Scientist: The target is a GIY-YIG nuclease family protein from Gemmatimonadota, possibly a single domain of it: MNKRELVRAYKESARPMGIFRVHNTANGRSLVGRSVDLPSILNRMRTQLKFGGHPNRELQREWNALGPDVFAFEVLDTLTPPDDSPGYDPADDLRTLEAMWMERLEPFDERGYHKRPASP

The starting antibody Fv, with each chain numbered sequentially, is: VH: EVKLVESGGDLVKPGGSLKLSCAASGFTLSSYAMSWVRQTPDKRLEWVATIIGGGAIIYYPDSVKGRFTISRDNAKNTLYLQMSSLKSEDTAMYYCARFDWSRGFYITYWGQGTTVTVSS VL: DIELTQSPSSLTVTAGEKVTMSCKSSQSLHSYSELGNILTWYQQKPGQPPKLLIYWVSTRASGVPDRFTGSGSGRDFTLTISSVQAEDLAVYYCQNNYLLRLTFGAGTKLELK

Modelled complex:
Amino acid sequence: MNKRELVRAYKESARPMGIFRVHNTANGRSLVGRSVDLPSILNRMRTQLKFGGHPNRELQREWNALGPDVFAFEVLDTLTPPDDSPGYDPADDLRTLEAMWMERLEPFDERGYHKRPASP
Amino acid sequence: EVKLVESGGDLVKPGGSLKLSCAASGFTLSSYAMSWVRQTPDKRLEWVATIIGGGAIIYYPDSVKGRFTISRDNAKNTLYLQMSSLKSEDTAMYYCARFDWSRGFYITYWGQGTTVTVSS
Amino acid sequence: DIELTQSPSSLTVTAGEKVTMSCKSSQSLHSYSELGNILTWYQQKPGQPPKLLIYWVSTRASGVPDRFTGSGSGRDFTLTISSVQAEDLAVYYCQNNYLLRLTFGAGTKLELK
């Protein structure tokens, strides 16, 4: 099974948690987020944008102007829990992984739909 | 070029406090995850603190949690480690370290270190 | 709560010999994510700070000679020097990174006869 088939099979058989991206392929801008259920959040993002209710106004505006076909809904990364971790709460680990992807991608202003944090 | 210069190491008595500095040049400090790592007299390396480039995520091991605080001053491009309630086991060479993230997160730059000695 | 056990604690060899040193984890290590650099090796020569040698288990850092080879998976990792040279006198540390929380092995000291 090739890498693409393995990723697809994994998504369909389990509810992977991790980091997602809504990527405007026309201008390269990204919205990055975290989820304990990546398929569910990506479906919700599609539905919100389709019906005009996405909370990120600039993303919604560009969706309306450019149409859905230029937007990719992607899993950037999955978080694999520690071995033998019953009762594992992924919230802090997901927050950290999201911050690592935000550092790598810098999806602010012309590079994305996030506002850059104010300087201290 | 990337350069990290630690300072502020000193001889202190148990229970004392000390603030270490790490002056960064050749890059913007707030764009990179940074760590303090110490080397004890027996040559063991011990992680002490990490701050992510955005500043929202900070981690400490249990051995220093509640006693040490990592912080930074973006205007001075300087990282700090505030140490309090110092113990003899805190005696070490303290290194400032910067992560790269282009192919995962790993430390690529280390400073020369500053020595802290905790002794009566 | 990952622990890394390096063995042996020291090695004394003759220049030109092949050396192998071990780093064993208390738990199976795997990439927790695409940003997970699960095992790194550092070289520290006398009087110097540590220097990146190998990351991602087996990828040599820039400027590291091909006599250095990292390998392993799961709980068992190995650093091999195919033909030891005088400048390789150092302590070698393995290190795990779990979401910016770091664990180091105690090191293996390489000495020459």
């Amino acid at each position: 099974m090739n890498k693409r088939e393995l990723v697809r099979a994994y998504k369909e058989s389990a509810r992977p948690m991790g980091i997602f991206r809504v990527h405007n392929t026309a201008n390269g801008r990204s919205l990055v987020g975290r989820s304990v259920d990546l398929p569910s959040i990506l479906n919700r993002m599609r539905t919100q944008l389709k019906f005009g209710g996405h909370p990120n106004r600039e993303l919604q505006r560009e969706w309306n102007a450019l149409g859905p076909d230029v937007f990719a809904f992607e899993v950037l990364d999955t978080l694999t829990p520690p071995d033998d971790s019953p009762g594992y709460d992924p919230a802090d680990d997901l927050r950290t992984l999201e911050a690592m992807w935000m550092e790598r991608l810098e999806p602010f202003d012309e590079r994305g739909y996030h506002k850059r944090p104010a300087s201290p | 070029e990337v350069k990290l210069v630690e300072s502020g190491g000193d001889l202190v008595k148990p229970g004392g406090s000390l603030k270490l500095s790490c002056a960064a040049s050749g890059f913007t400090l707030s764009s990179y995850a940074m760590s303090w790592v110490r080397q004890t007299p027996d040559k063991r390396l011990e992680w002490v603190a990490t701050i992510i480039g955005g500043g929202a995520i900070i981690y400490y091991p249990d051995s220093v949690k509640g006693r040490f605080t990592i912080s930074r001053d973006n205007a001075k491009n300087t990282l700090y480690l505030q140490m309090s309630s110092l113990k003899s086991e805190d005696t070490a060479m303290y290194y400032c370290a910067r992560f790269d993230w282009s192919r995962g997160f790993y430390i690529t730059y280390w400073g020369q270190g500053t020595t802290v000695t905790v002794s009566s | 709560d990952i622990e890394l056990t390096q063995s042996p604690s020291s090695l004394t060899v003759t220049a030109g010999e092949k050396v192998t040193m071990s780093c064993k984890s208390s738990q199976s290590l795997h990439s927790y994510s695409e940003l997970g650099n699960i095992l790194t090796w550092y070289q520290q020569k006398p009087g110097q700070p540590p220097k990146l040698l190998i990351y991602w288990v087996s990828t040599r850092a820039s400027g590291v000679p091909d006599r250095f080879t990292g390998s392993g998976s799961g709980r068992d990792f190995t650093l091999t020097i195919s033909s030891v040279q005088a400048e390789d006198l150092a302590v070698y540390y393995c290190q795990n990174n779990y979401l910016l929380r770091l664990t180091f092995g105690a090191g293996t000291k390489l000495e020459l006869k």

Colleague: Every structure and binding change here is a computational prediction, not an observation.

Scientist: Take heavy-chain F105Y with light-chain H30G. F105, in CDR-H3, packs against target M100 and E103, while H30, in CDR-L1, rests on target T80. True or false: this mutant would outperform the starting baseline.

Colleague: False, the two are predicted to roughly tie, so the baseline stays. Y105 keeps the M100 packing and hydrogen-bonds to that residue's backbone and to E103, while G30 has no lasting contact. The new hydroxyl may offset the lost histidine.

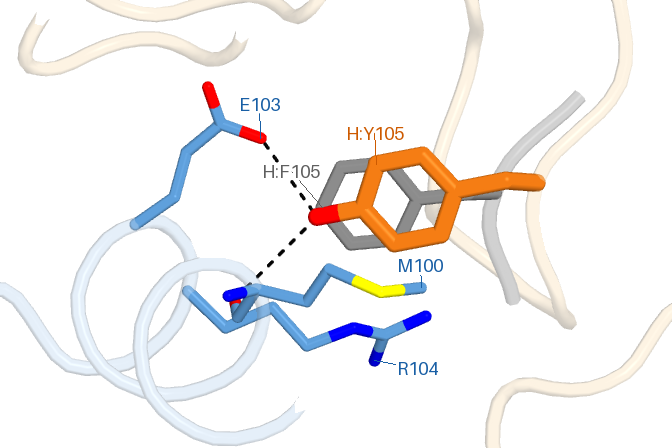
Heavy-chain F105Y is shown with the old side chain in gray, the new one in orange, and target M100, E103 and R104 in blue. Only one of the repeated predictions is pictured each time, with dashes for its possible hydrogen bonds; the description keeps to bonds found in a majority of the models.

Scientist: Heavy-chain G53, in CDR-H2, makes a backbone hydrogen bond to target E103. Light-chain Y98, in CDR-L3, packs against and hydrogen-bonds to target D93. Would G53Q with Y98F leave binding unaffected?

Colleague: No, predicted binding drops. The pose shifts, leaving Q53 grazing target D92, D93 and T96, and F98 grazing E103. Heavy-chain A33 and I52 lose their contacts too. Crowding where glycine sat, or the missing tyrosine hydroxyl, could be responsible.

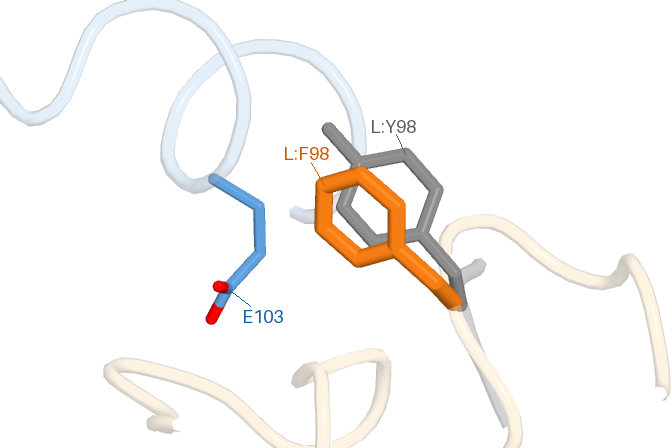
Light-chain Y98F is shown with target E103, the old binder overlaid on the new pose.

Scientist: Does heavy-chain I52R with light-chain Y98M favour or disfavour binding? I52, in CDR-H2, lies against target A99 and M100, and Y98 holds target D93.

Colleague: It strongly disfavours binding in the prediction, and no reliable pose emerges. A long, charged arginine plausibly suits that nonpolar patch poorly, but this pair alone cannot assign blame.

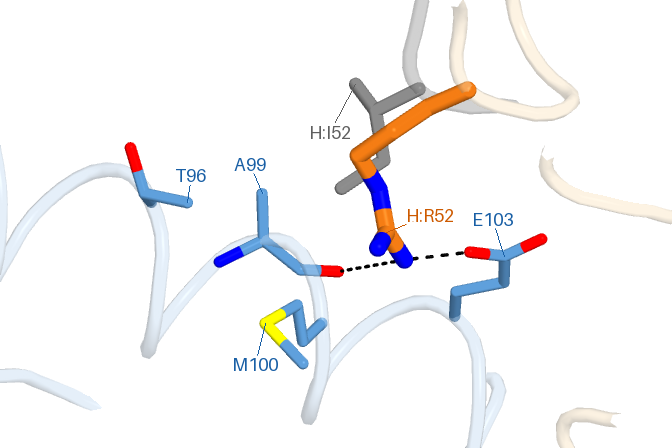
Heavy-chain I52R is shown with target T96, A99, M100 and E103.

Scientist: What's the likely effect of heavy-chain Y32E with light-chain L100W? Y32, in CDR-H1, just brushes target E103, and L100, in CDR-L3, packs against target M100.

Colleague: Likely a loss in binding. E32 makes no stable contact, W100 only skims target T96 and M100, and heavy-chain A33 and I52 again let go. Glutamate may be repelled by E103, and tryptophan may fit less snugly than leucine.

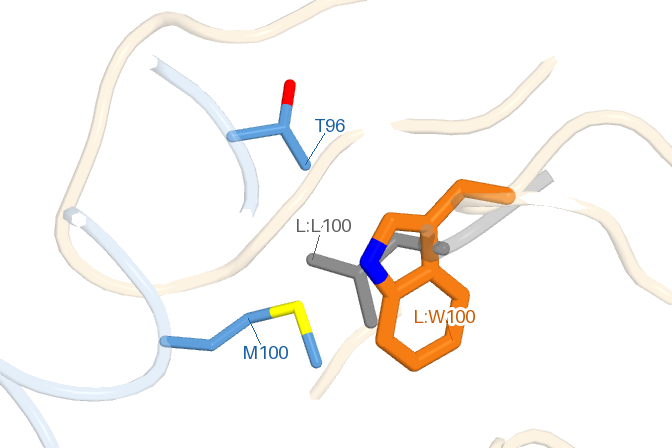
Light-chain L100W is shown with target T96 and M100.

Scientist: Sort heavy-chain S31H with Y32R as stronger, weaker or no change. Both original CDR-H1 residues lightly touch target E103, and S31 also grazes target E106.

Colleague: A much weaker predicted binder, in a different pose. H31 skims target D92, and R32 finds no steady partner. Neither charge at heavy-chain 32 finds one, so the tyrosine's shape may matter more than electrostatics, though neither substitution comes alone.

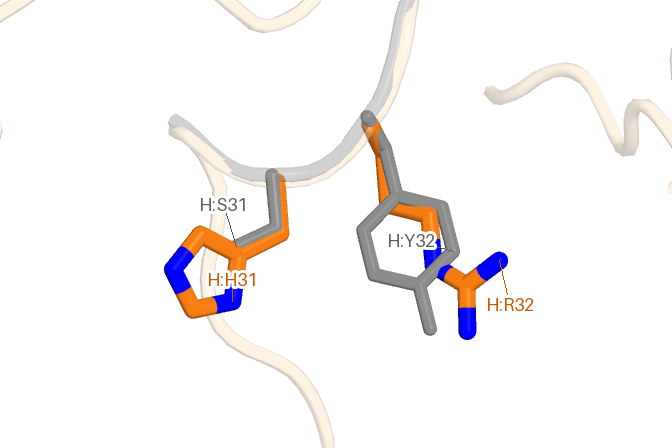
Heavy-chain S31H and Y32R are shown with the old binder overlaid on the new pose and no target residue close enough to draw.

Scientist: Consider light-chain S28R with Y98M. S28, in CDR-L1, brushes target D83, and Y98 has its hydrogen bond to target D93. True or false: this mutant would beat the baseline.

Colleague: False, the prediction is about level, and the baseline stands. R28 forms a salt bridge with D83, while M98 only grazes target P82 and D93. The bridge may compensate for the tyrosine. Since Y98M is tolerated here, I52R becomes the likelier cause of the earlier large drop.

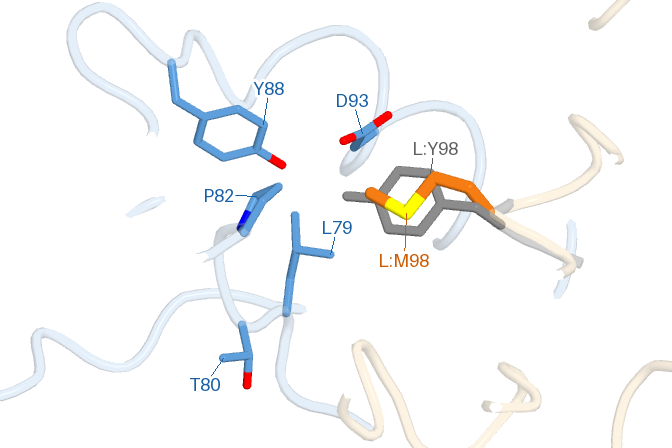
Light-chain Y98M is shown with target L79, T80, P82, Y88 and D93.

Scientist: Neither heavy-chain Y106, in CDR-H3, nor light-chain G36, in CDR-L1, has a steady target contact. Is it true that Y106T with G36S would leave binding unaffected?

Colleague: No, binding is predicted to rise, and this mutant becomes the baseline. Neither new residue engages the target, so contacts don't explain the gain. Serine is less flexible than glycine and might steady its loop, but either mutation could be responsible.

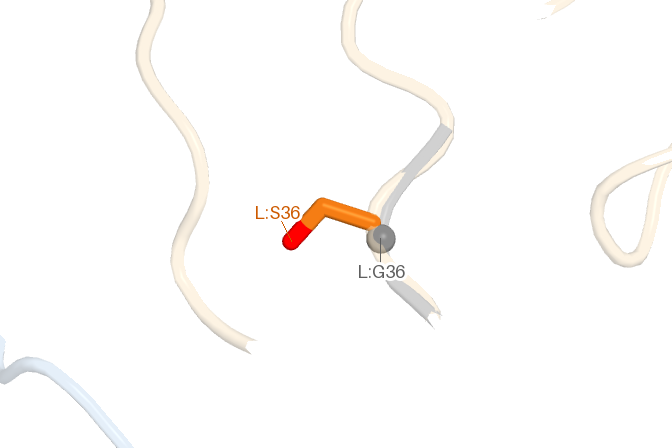
Light-chain G36S is shown, with no target residue close enough to draw.

Scientist: On that baseline, does heavy-chain G55E with F99Y favour or disfavour binding? G55, in CDR-H2, makes no lasting contact, and F99, in CDR-H3, brushes target E103.

Colleague: It favours predicted binding, so both mutations join the baseline. E55 has no steady partner and Y99 still only brushes E103. Heavy-chain W101 even loses its packing on E103, and light-chain S33 its hydrogen bond to target D77. The contacts leave this gain unexplained too.

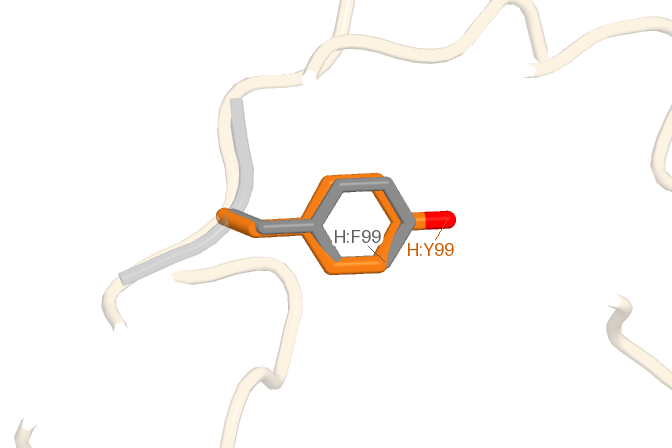
Heavy-chain F99Y is shown, with no target residue near enough to appear.

Scientist: What would you expect from heavy-chain G53K with F105M? G53 now just grazes target A99, and F105 packs against target M100 and E103.

Colleague: A large predicted loss. K53 lies against E103, M105 keeps only M100, and heavy-chain I52 comes off A99 and M100. Both larger residues at 53 coincide with that loss of I52 packing, suggesting there is little room. The missing aromatic ring may also cost something.

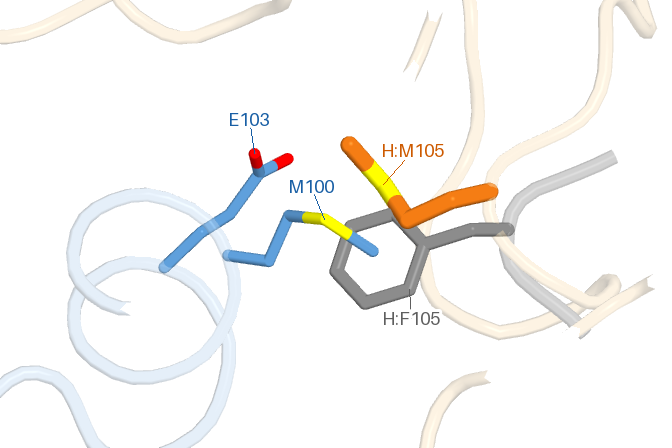
Heavy-chain F105M is shown with target M100 and E103.

Scientist: In CDR-L3, light-chain L100 rests on target M100 and R101 forms a salt bridge with target D93. Is L100H with R101V stronger, weaker or unchanged?

Colleague: Far weaker, by prediction. H100 merely skims target T96 and M100, and V101 has no stable contact. Light-chain E34 also sits close to the like-charged target D77. Giving up both a charge pair and nonpolar packing probably outweighs the hydrogen bonds regained elsewhere.

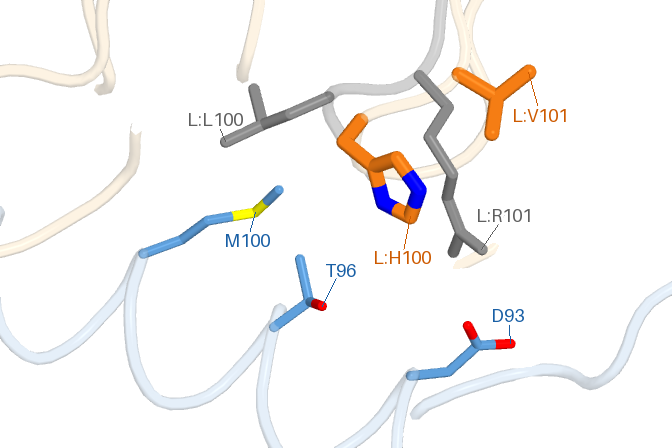
Light-chain L100H and R101V are shown with target D93, T96 and M100.

Scientist: Heavy-chain A33, in CDR-H1, hydrogen-bonds through its backbone to target E103, and light-chain Y98 still holds target D93. True or false: A33K with Y98Q would outperform the baseline.

Colleague: False, it is predicted to underperform badly. K33 keeps the backbone bond but gains no salt bridge, and Q98 hardly reaches D93. Heavy-chain Y59 loses its packing on target T96, and light-chain L99 on target L97. Lysine's bulk may disturb the fit, with the lost tyrosine contact going uncompensated.

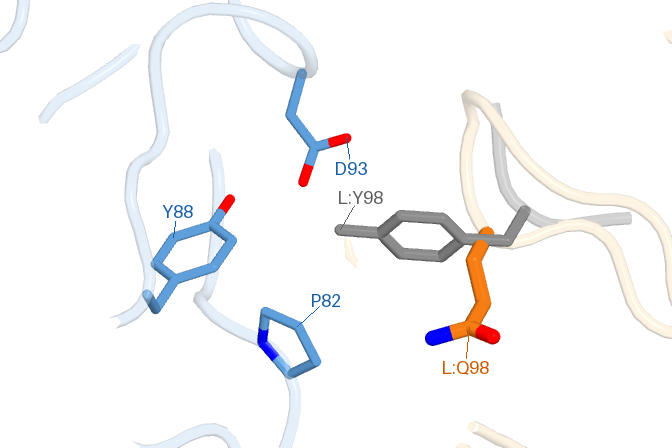
Light-chain Y98Q is shown with target P82, Y88 and D93.

Scientist: Would heavy-chain I52P with light-chain Y32H leave binding unaffected? I52 covers target A99 and M100, while this Y32, in CDR-L1, pairs backbone to backbone with target T80.

Colleague: No, binding is expected to fall. H32 keeps that pairing, adds hydrogen bonds to the backbone of target T80 and P81, and packs against target P82. But P52 only brushes A99, so the lost isoleucine packing seems the likelier cost.

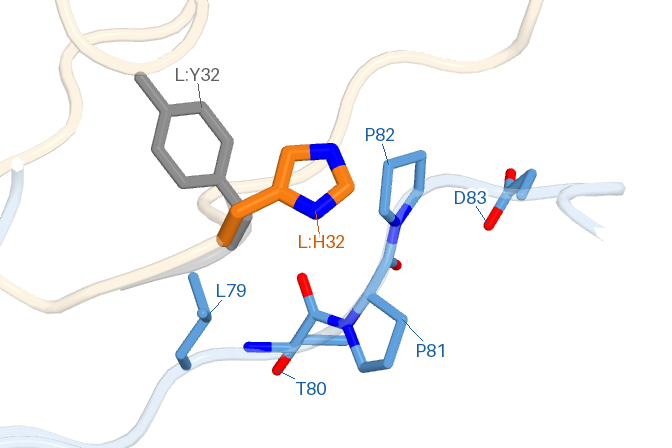
Light-chain Y32H is shown with target L79, T80, P81, P82 and D83.

Scientist: Does heavy-chain F105E with light-chain H30N favour or disfavour binding? F105 sits on target M100 and E103, and H30 now hydrogen-bonds to target D83.

Colleague: It disfavours predicted binding. N30 preserves the D83 bond. E105 still packs against M100 but puts its negative charge beside E103, so repulsion and the loss of the ring are the likely reasons.

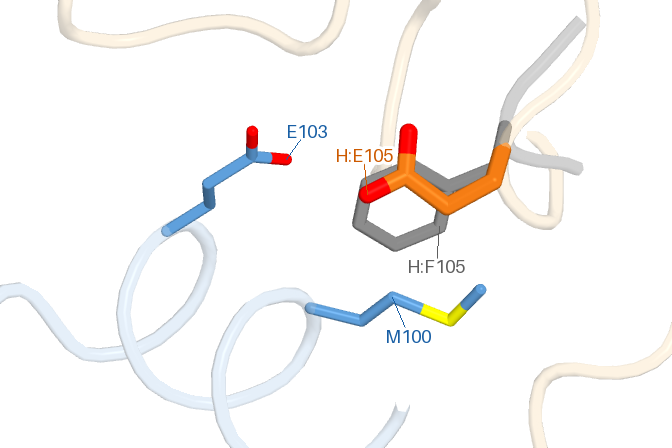
Heavy-chain F105E is shown with target M100 and E103.

Scientist: What's the likely effect of light-chain L35G with R101W? L35, in CDR-L1, nestles against target L97, M100 and W101, and light-chain R101 pairs with target D93.

Colleague: Likely a large loss, with no dependable pose. Glycine has no side chain to cover that hydrophobic patch, and tryptophan cannot form the salt bridge. Either could account for it.

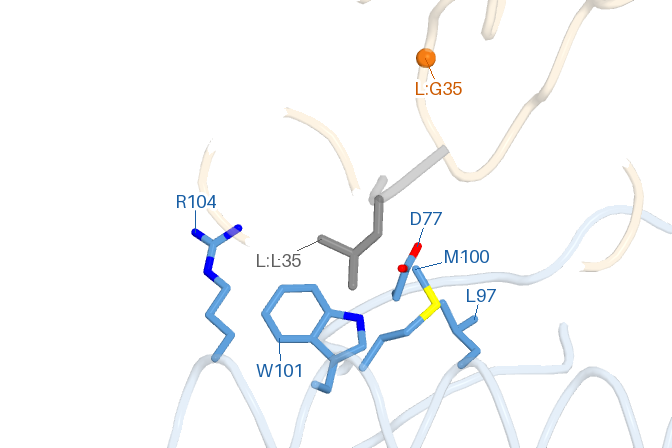
Light-chain L35G is shown with target D77, L97, M100, W101 and R104, the mutant overlaid on the earlier design's pose.

Scientist: Which design is best overall?

Colleague: The baseline carrying heavy-chain G55E, F99Y and Y106T with light-chain G36S. It is predicted to bind far better than the start, with a confidently modelled interface: VH: EVKLVESGGDLVKPGGSLKLSCAASGFTLSSYAMSWVRQTPDKRLEWVATIIGGEAIIYYPDSVKGRFTISRDNAKNTLYLQMSSLKSEDTAMYYCARYDWSRGFTITYWGQGTTVTVSS VL: DIELTQSPSSLTVTAGEKVTMSCKSSQSLHSYSELSNILTWYQQKPGQPPKLLIYWVSTRASGVPDRFTGSGSGRDFTLTISSVQAEDLAVYYCQNNYLLRLTFGAGTKLELK

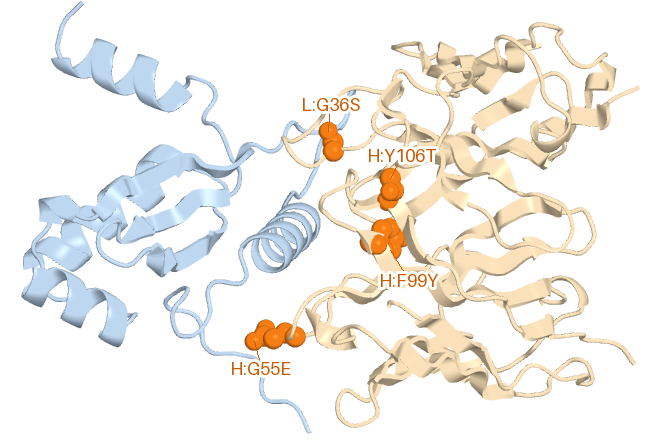
The final complex is shown with the target in pale blue, the binder in pale orange, and side chains that differ from the start as orange spheres.

Scientist: So what does this target want from a binder?

Colleague: The predictions favour nonpolar cover for the target helix around A99 and M100, supplied by heavy-chain I52 and F105 and light-chain L35 and L100. Tyrosine also appears acceptable at heavy-chain 105. Target D93 suits a positive charge at light-chain 101 and a hydrogen-bonding tyrosine at 98, though the latter can be replaced in some company. Heavy-chain Y59 bonds to target T96, the backbone of heavy-chain A33 to target E103, and light-chain H30, Y32 and E34 to target D83, T80 and D77 respectively.

They favour keeping heavy-chain 33 and 53 small and heavy-chain 32 as tyrosine. They disfavour acid beside target E103, charge at heavy-chain 52, rings at light-chain 100 and removal of the D93 salt bridge. Mutations come in pairs, so these preferences are inferences. The predicted gains come from positions with little or no target contact, which suggests preserving the contacting residues and varying their neighbours.